Researcher: A tryptophan on one of the target's helices stands out in this site, which mixes aromatic rings, small alanines and acidic side chains. The target is an Activator of Hsp90 ATPase homologue 1/2-like C-terminal domain-containing protein from Actinomycetes, and the binder is a three-helix minibinder of 74 residues.

Target sequence: MEIGSISRTYDGRVALRFERSFPHPPEKVWRVLTDPQHLRAWFPADVEFALTPGATLEFRSTQEQTRRFGLPEGHTSMGSVLTVRPARILEYLWDTDVLHWELTPDGSGGCWLTLTHTTDDEEDALAHGAAWHAGFEVVEAQLEERPVDWSIWDRAAELSTHYQGSSG

Starting binder: MTVDELRDKLNRIDKNSLAEVLEVLRDIEEVKRETIRELKESGSTDDEDMQRYFDDLLFLWFAYVYVQGILRKL

Here is the predicted structure of the unmutated complex.
């Protein structure tokens, strides 16, 4: 099982990068990344993308997040859409973090997915890594129409031991 | 301040009070810094401890973006 990698960007921030292969076309994967019904199953917030550069985004806590982490009910945060190239690139801000999703056809009917999550602190990147990993397992299940009967947050906690990064 | 104490404070935040919002934002940043220091100083930890640090870091990030969202609306 491949876990994400951490590096520094040119401007000194920290980038967490995941690369995953799916035996599904980019257009199908794009729907899982952008459609609210799919997102509710795996994304760490309720969000509806207006797929237009400059659009404001509102990220709402899911009920599971509120319960698990003891967060206030009705909890939201803000962002904005940066780049949209349908079935190829989705890039947006969540507060000041940058999420860059890229999809590339693999030449055999499948898709390479890259997520780059840019944040200020290395330890933030480590925490996000296990959460994204668990989310990708749900994405894969959705693409293959398998039921998801586990908690992504329980799974993320299990995976967290694989995200012990180098201490800076 | 502990993560649990911060969680209680976060759940009682007066979203219309700039002073309280700024105070909670500072508290989140301080608790995060402490959590990161403890993680780095722990060296080798067992899986249960790592899972607790991991859950705490996720909570702190969700709390941070939430309170920043409140601040931007004030």
């Amino acid at each position: 099982m491949e876990i994400g990698s951490i590096s520094r960007t040119y401007d000194g921030r920290v980038a967490l990068r995941f690369e995953r292969s799916f035996p599904h076309p980019p257009e199908k994967v794009w729907r899982v990344l952008t459609d609210p019904q799919h997102l509710r199953a795996w994304f760490p917030a309720d969000v509806e993308f207006a797929l237009t550069p400059g659009a404001t985004l509102e990220f709402r806590s899911t009920q599971e997040q509120t319960r698990r982490f003891g967060l206030p009910e009705g909890h939201t945060s803000m962002g904005s859409v940066l780049t949209v190239r349908p079935a190829r690139i989705l890039e947006y801000l969540w507060d000041t973090d940058v999420l860059h999703w890229e999809l590339t056809p693999d030449g055999s009917g499948g898709c390479w997915l890259t997520l780059t999550h840019t944040t200020d602190d290395e330890e933030d990147a480590l925490a996000h890594g296990a959460a994204w990993h668990a989310g990708f397992e749900v994405v894969e299940a959705q693409l293959e129409e398998r039921p998801v009967d586990w908690s992504i947050w329980d799974r993320a906690a299990e995976l967290s031991t694989h995200y012990q990064g180098s201490s800076g | 301040m502990t993560v649990d104490e911060l969680r209680d404070k976060l759940n009682r935040i007066d979203k219309n009070s700039l002073a309280e919002v700024l105070e909670v934002l500072r508290d989140i940043e301080e608790v995060k810094r402490e959590t990161i220091r403890e993680l780095k100083e722990s060296g080798s930890t067992d899986d249960e401890d790592m899972q607790r640090y991991f859950d705490d870091l996720l909570f702190l990030w969700f709390a941070y973006v939430y309170v920043q969202g409140i601040l931007r609306k004030l």

Modeller: That tryptophan is the target's Trp153, met by Leu58 and Phe62 of the binder's third helix. Every structure and binding outcome here is a computed prediction, not a measurement. Mutations are always in the binder, and each design is compared with its parent, the best design so far.

Researcher: Tyr66, in helix 3, rests against the target's Pro72 and His75. If Tyr66→Thr goes in, is the complex more or less stable?

Modeller: Much less stable, by prediction, and no reliable binding pose emerges. Threonine is probably too short to cover those two rings, and its branching suits a helix poorly.

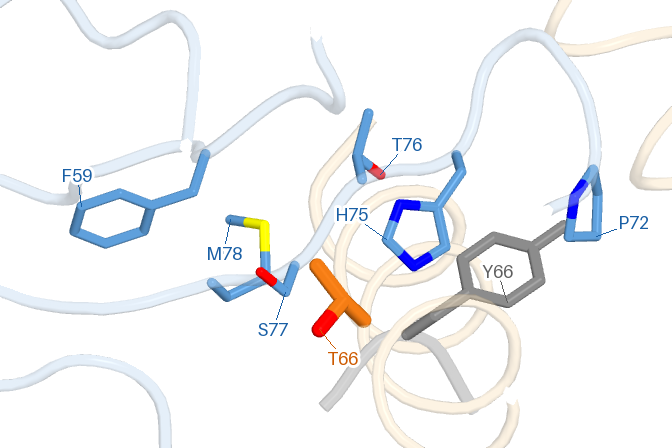
Tyr66→Thr on the parent's pose, with the old side chain gray, the new one orange and target residues, including Pro72 and His75, blue. Only one of the repeated predictions is pictured each time, with dashes for its possible hydrogen bonds; the discussion ignores those that don't recur across predictions.

Researcher: Arg7, in helix 1, hydrogen-bonds to the backbone of target Phe69. Lys32, in helix 2, pairs with target Asp121 and Asp124, and Val65, in helix 3, touches target Ser77 and Asp95. Does Arg7→His/Lys32→Gly/Val65→Asn improve or worsen binding?

Modeller: It worsens predicted binding sharply. The binder has no trustworthy placement, so its new contacts are unknown. Glycine cannot keep the salt bridges, but any of these mutations could contribute.

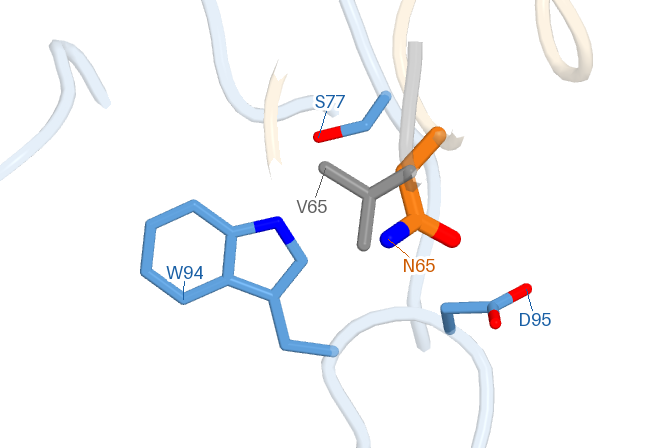
Val65→Asn on the parent's pose, beside target Ser77, Trp94 and Asp95.

Researcher: In helix 3, Phe54 nestles among target Leu126, Ala127, Ala130, Ala156 and Ser160, while Arg72 forms a salt bridge with target Asp95. Rate Arg7→Lys/Phe54→Tyr/Arg72→Asp as positive, negative or null for affinity.

Modeller: Strongly negative, the prediction says, with the pose unresolved. Aspartate may repel target Asp95, the hydroxyl may crowd the pocket, or lysine may miss arginine's backbone bond.

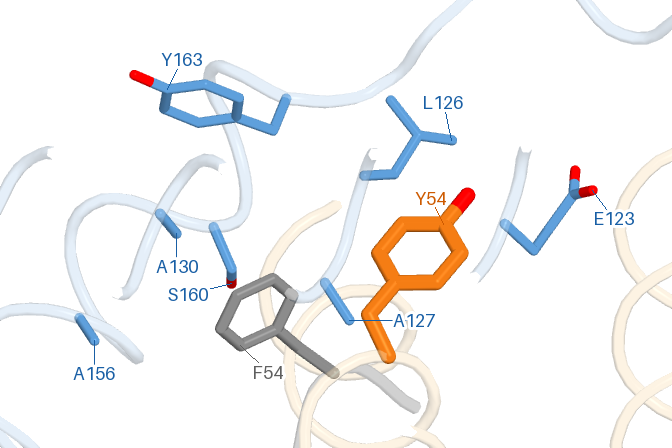
Phe54→Tyr on the parent's pose, among target Ala127, Ala130 and Ser160.

Researcher: Asp47, early in helix 3, touches target Thr161. Real talk, is Arg7→Thr/Asp47→Gln bad news for binding?

Modeller: Yes, predicted binding suffers badly, and no dependable complex appears. Threonine probably cannot reach the target backbone as arginine does, though the glutamine may share the blame.

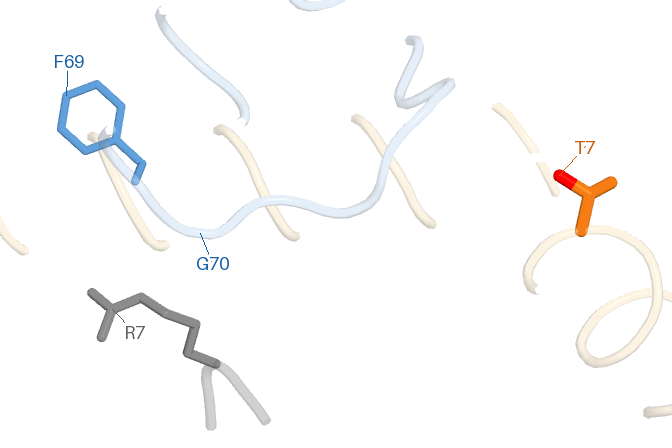
Arg7→Thr on the parent's pose, near target Phe69 and Gly70.

Researcher: Besides making its hydrogen bond, binder Arg7 lies against target Gly70. In your view, does Arg7→His alone make the binder stick better?

Modeller: No, it makes computed binding far worse and leaves the pose uncertain. This isolates position 7, suggesting that arginine's long reach and hydrogen-bond donors matter at that stretch of target backbone.

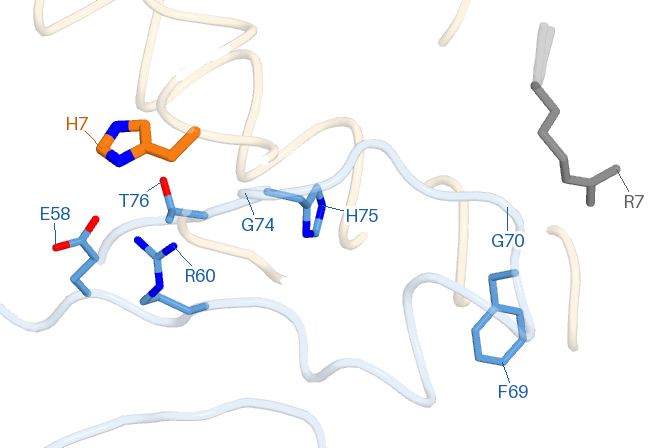
Arg7→His on the parent's pose, with target Phe69, Gly70 and His75.

Researcher: Leu39, in helix 2, has no consistent contact with the target. Should I expect Leu39→Ala to leave binding intact, or change it?

Modeller: Expect a large change for the worse, with no settled pose. Interface contacts don't explain this, though leucine may help hold the binder's own helices together.

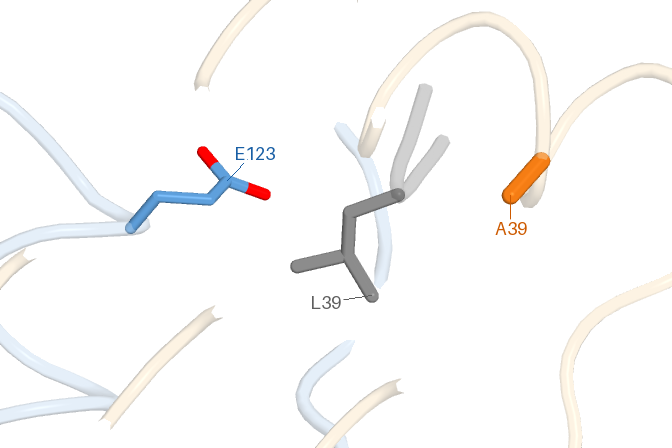
Leu39→Ala on the parent's pose, near target Glu123.

Researcher: Trp61, in helix 3, leans on target Trp94 and His128. With Phe54→Asn/Trp61→Phe, which also replaces the ring in the alanine-lined pocket, is the complex more or less stable?

Modeller: Far less stable, as modelled, and the binder cannot be placed with confidence. Small, polar asparagine seems a poor fit for that pocket, but its effect isn't separated from that of the smaller ring at 61.

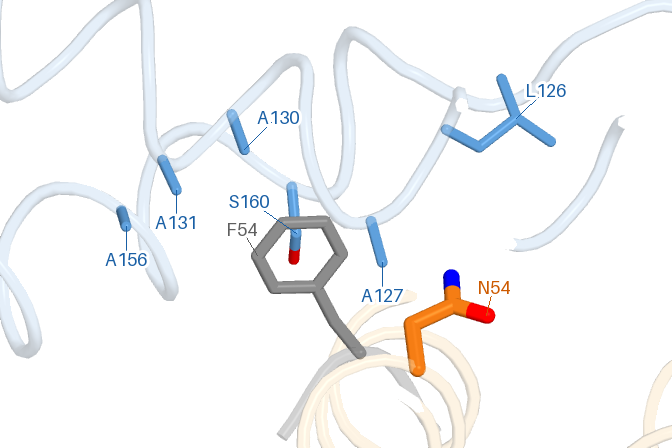
Phe54→Asn on the parent's pose, among target Leu126, Ala127 and Ala156.

Researcher: Can you tell me whether Phe54→Met alone, in that same pocket, improves or worsens binding?

Modeller: It greatly worsens predicted binding, again without a credible pose. Being hydrophobic is apparently insufficient. The target's small alanines probably leave a space that a broad, rigid ring fills better than a flexible chain.

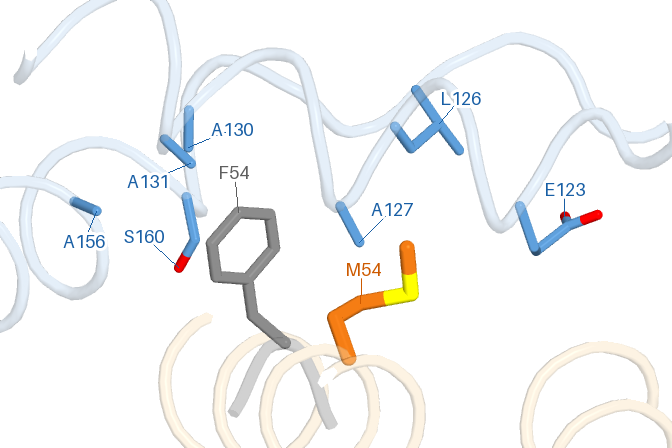
Phe54→Met on the parent's pose, among target Ala127, Ala130 and Ala156.

Researcher: In helix 3, Leu57 touches target Ala127, and Phe59 lies against target Phe69 and Leu71. Rate Arg7→Lys/Leu57→Met/Phe59→Gly as positive, negative or null for affinity.

Modeller: Most likely very negative, going by the prediction, which offers no firm pose. Glycine removes an aromatic contact and may loosen the helix, but binder Arg7 is also lost, so the cause stays open.

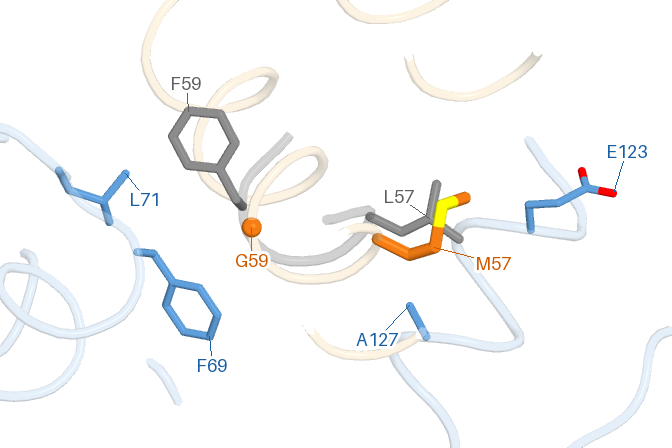
Leu57→Met/Phe59→Gly with target Phe69, Leu71, Glu123 and Ala127.

Researcher: Leu10, in helix 1, touches target Pro72, and Gln51, in helix 3, touches target Ala157. Frankly, is Leu10→Val/Gln51→Lys/Trp61→Tyr bad news for binding?

Modeller: No, good news: predicted binding rises, and this becomes the parent. Val10 keeps the contact with target Pro72, while Lys51 reaches target Thr161 as well as Ala157. Tyr61 gives up target Trp94, keeps His128 and hydrogen-bonds to Asp97. A ring bearing a hydroxyl may suit that partly polar patch, but no single mutation can take the credit.

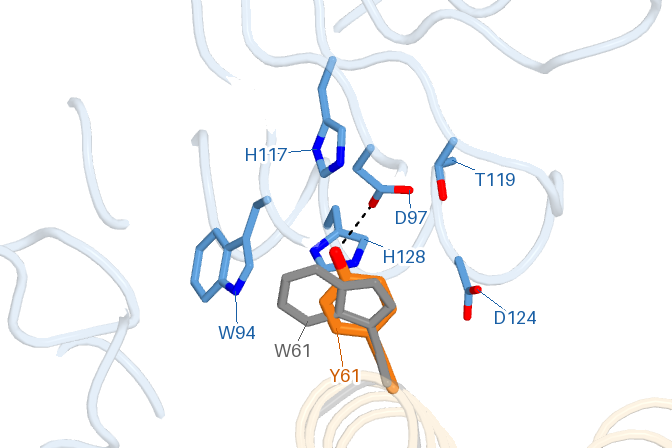
Trp61→Tyr with target Trp94, Asp97 and His128.

Researcher: Ile36, in helix 2, meets target Glu123. Does Ile36→Val/Lys51→Gln, which removes that lysine beside target Ala157 and Thr161, make the binder stick better?

Modeller: Yes, it improves computed binding. The new parent carries Val10, Val36 and Tyr61, with the original Gln51 restored. Val36 still meets target Glu123, and Gln51 touches only target Ala157. These contacts don't explain the gain or show which mutation supplies it.

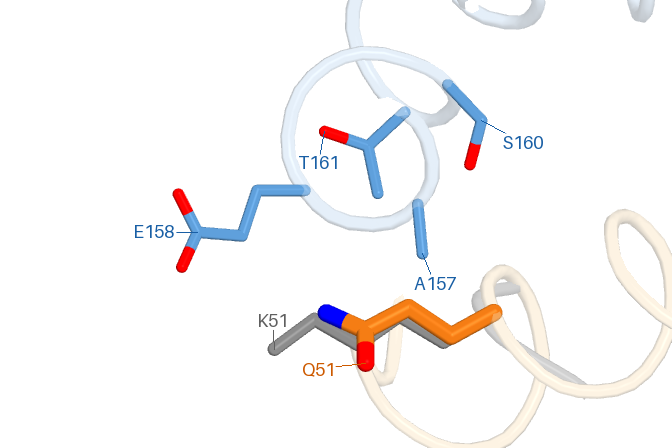
Lys51→Gln with target Ala157, Glu158 and Thr161.

Researcher: Binder Phe62 sits among target Phe69, Leu71 and Trp153, and its backbone hydrogen-bonds to target His75. Should I expect Phe62→Ile to leave binding intact, or change it?

Modeller: The predicted change is much for the worse. Isoleucine touches target Gln65, Phe69, Leu71 and His75, but loses Trp153 and the hydrogen bond. Binder Val10, Phe54 and Asp55 also lose their contacts with target Pro72, Trp153 and Phe69, respectively. The ring probably seats the binder in this aromatic cluster, so replacing it unsettles the wider interface.

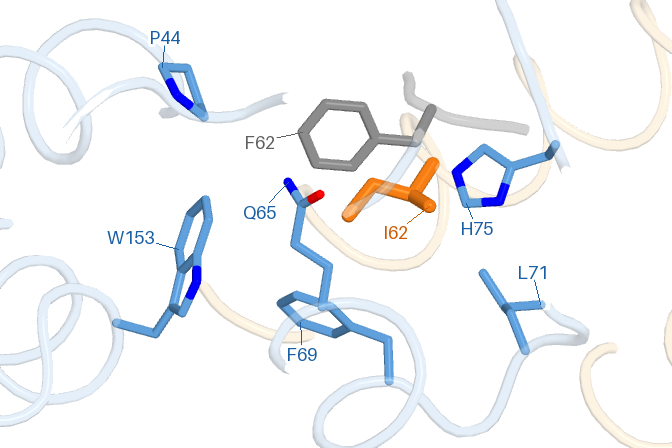
Phe62→Ile with target Phe69, Leu71, His75 and Trp153.

Researcher: Binder Arg7 still bonds to the backbone of target Phe69, and Gln51 touches target Ala157. If Arg7→Pro/Gln51→Lys goes in, is the complex more or less stable?

Modeller: Far less stable in the prediction, with no convincing pose. Proline cannot donate that bond and tends to disrupt helices. It is the likelier cause, since Lys51 appears in an earlier improved design.

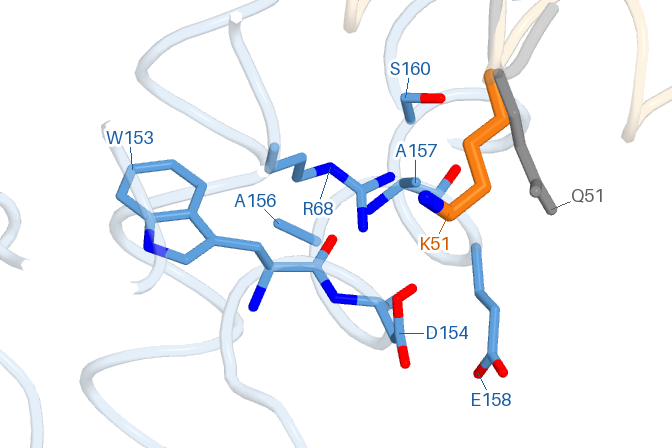
Gln51→Lys on the parent's pose, near target Trp153, Ala157 and Glu158.

Researcher: Binder Val10 rests on target Pro72. Does Val10→Tyr improve or worsen binding?

Modeller: It worsens modelled binding. Tyrosine keeps target Pro72, and both touches and hydrogen-bonds to target His75, but binder Tyr66 loses its own contact with that proline. The larger ring may compete with its neighbour, so an added hydrogen bond need not be a net gain.

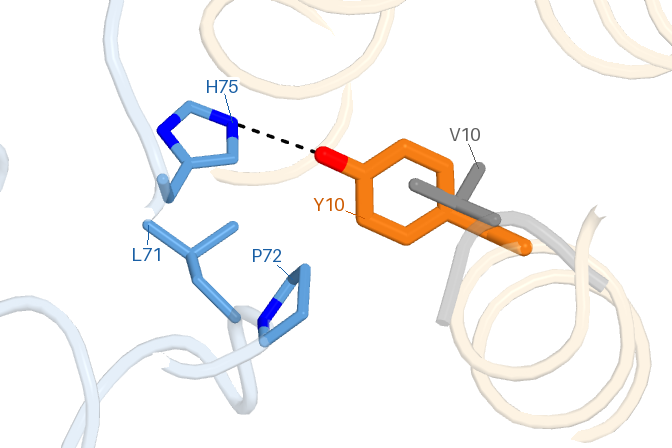
Val10→Tyr with target Leu71, Pro72 and His75.

Researcher: In this parent, Phe54 contacts target Ala127, Ala130, Trp153, Ala156, Ala157 and Ser160, while Gln68, in helix 3, only grazes target Asp95. Rate Phe54→Leu/Gln68→Arg as positive, negative or null for affinity.

Modeller: Negative, by prediction. Arg68 settles against target Asp95 and forms a salt bridge, but Leu54 merely brushes target Ala127 and Ser160. The underfilled pocket probably costs more than the charge pair returns.

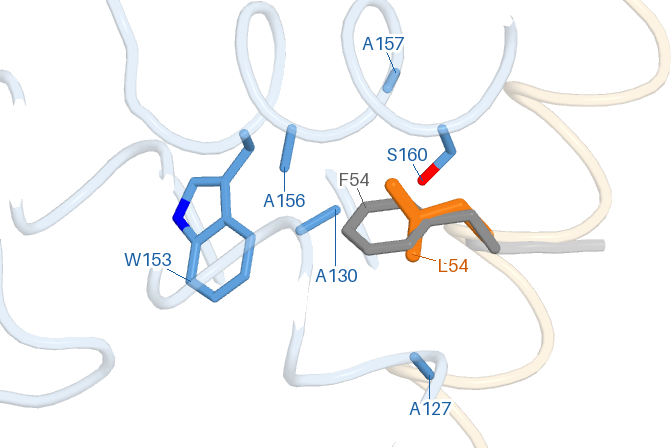
Phe54→Leu with target Ala127, Trp153 and Ser160.

Researcher: Binder Gly69, in helix 3, makes no lasting contact with the target. Plainly, is Gly69→Tyr bad news for binding?

Modeller: No, good news: computed binding rises, and Tyr69 joins the parent. Its ring lies across target Thr76, Ser77 and Met78. It probably helps by covering more of that strand, and replacing glycine may also steady the helix.

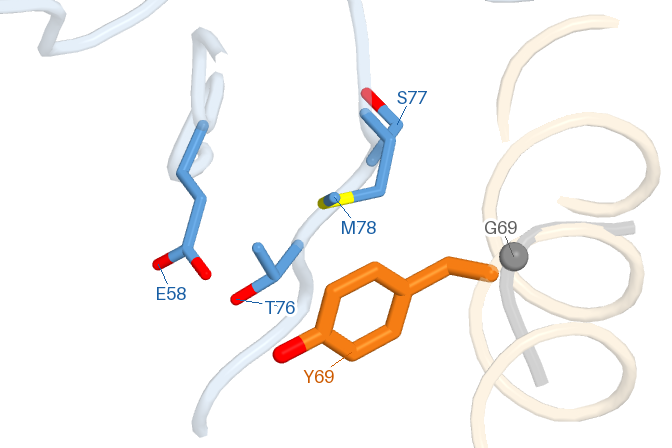
Gly69→Tyr with target Glu58, Thr76, Ser77 and Met78.

Researcher: Binder Tyr66 still covers target Pro72 and His75, while Leu39 now skims target Glu123 and Gln164. Does Leu39→Phe/Tyr66→Leu make the binder stick better?

Modeller: No, predicted binding is worse. Leu66 keeps both partners, and Phe39 only skims target Gln164. Binder Tyr61 gains contact with target Asp97, but Phe62 no longer rests against target His75. Leucine may support that loop less well than tyrosine does, though the bulkier residue at 39 could also be responsible.

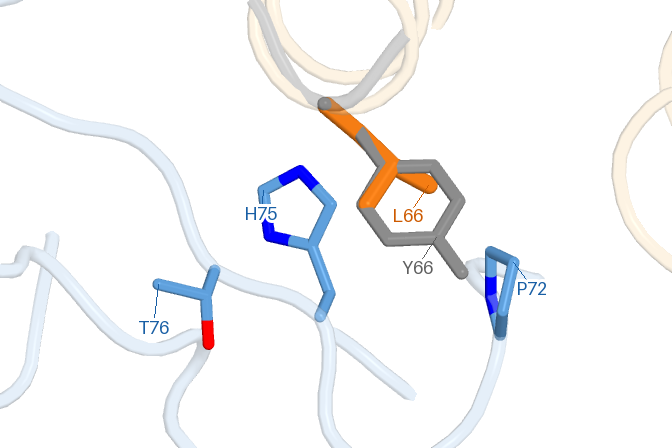
Tyr66→Leu with target Pro72, His75 and Thr76.

Researcher: Which design is best overall?

Modeller: The one carrying Leu10→Val/Ile36→Val/Trp61→Tyr/Gly69→Tyr. It is predicted to bind far better than the start, and its interface is modelled with confidence.

Its sequence: MTVDELRDKVNRIDKNSLAEVLEVLRDIEEVKRETVRELKESGSTDDEDMQRYFDDLLFLYFAYVYVQYILRKL

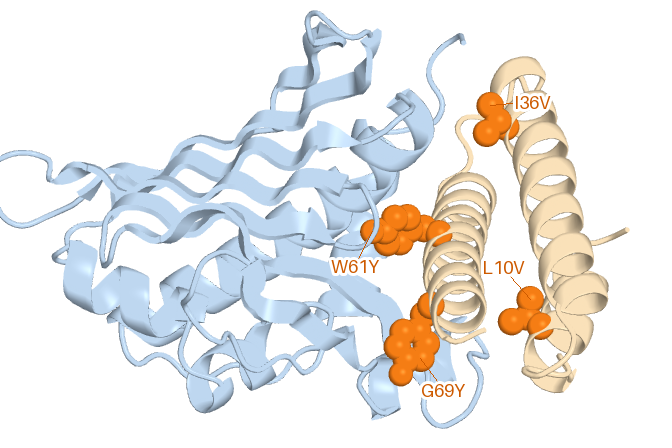
The whole final complex, with the target pale blue, the binder pale orange and the side chains that differ from the start as orange spheres.

Researcher: What does this target want from a binder?

Modeller: The predictions favor aromatic side chains along binder helix 3. Phe54 fills the alanine-lined pocket, Phe62 joins target Phe69, Leu71 and Trp153, Tyr66 covers target Pro72 and His75, and Tyr69 lies along the target strand from Thr76 to Met78. In helix 1, they favor Arg7, long enough to donate a hydrogen bond to the target backbone. A single mutation supports each of these choices, as it does keeping Leu39, whose role may be structural.

Binder Val10, Val36 and Tyr61 are supported only in combinations, and in the best design Tyr61 touches target His128 without the Asp97 hydrogen bond. Complementary charges surround the rings, though none is tested alone: binder Lys32 pairs with target Asp121 and Asp124, Lys40 with target Glu123, Asp55 with target Arg68, and Arg72 with target Asp95.

On the binder, the predictions argue against replacing Arg7, trimming Leu39 to alanine, crowding Tyr66 with a large ring at 10, or trading the rings at 54, 62 and 66 for smaller or more flexible side chains.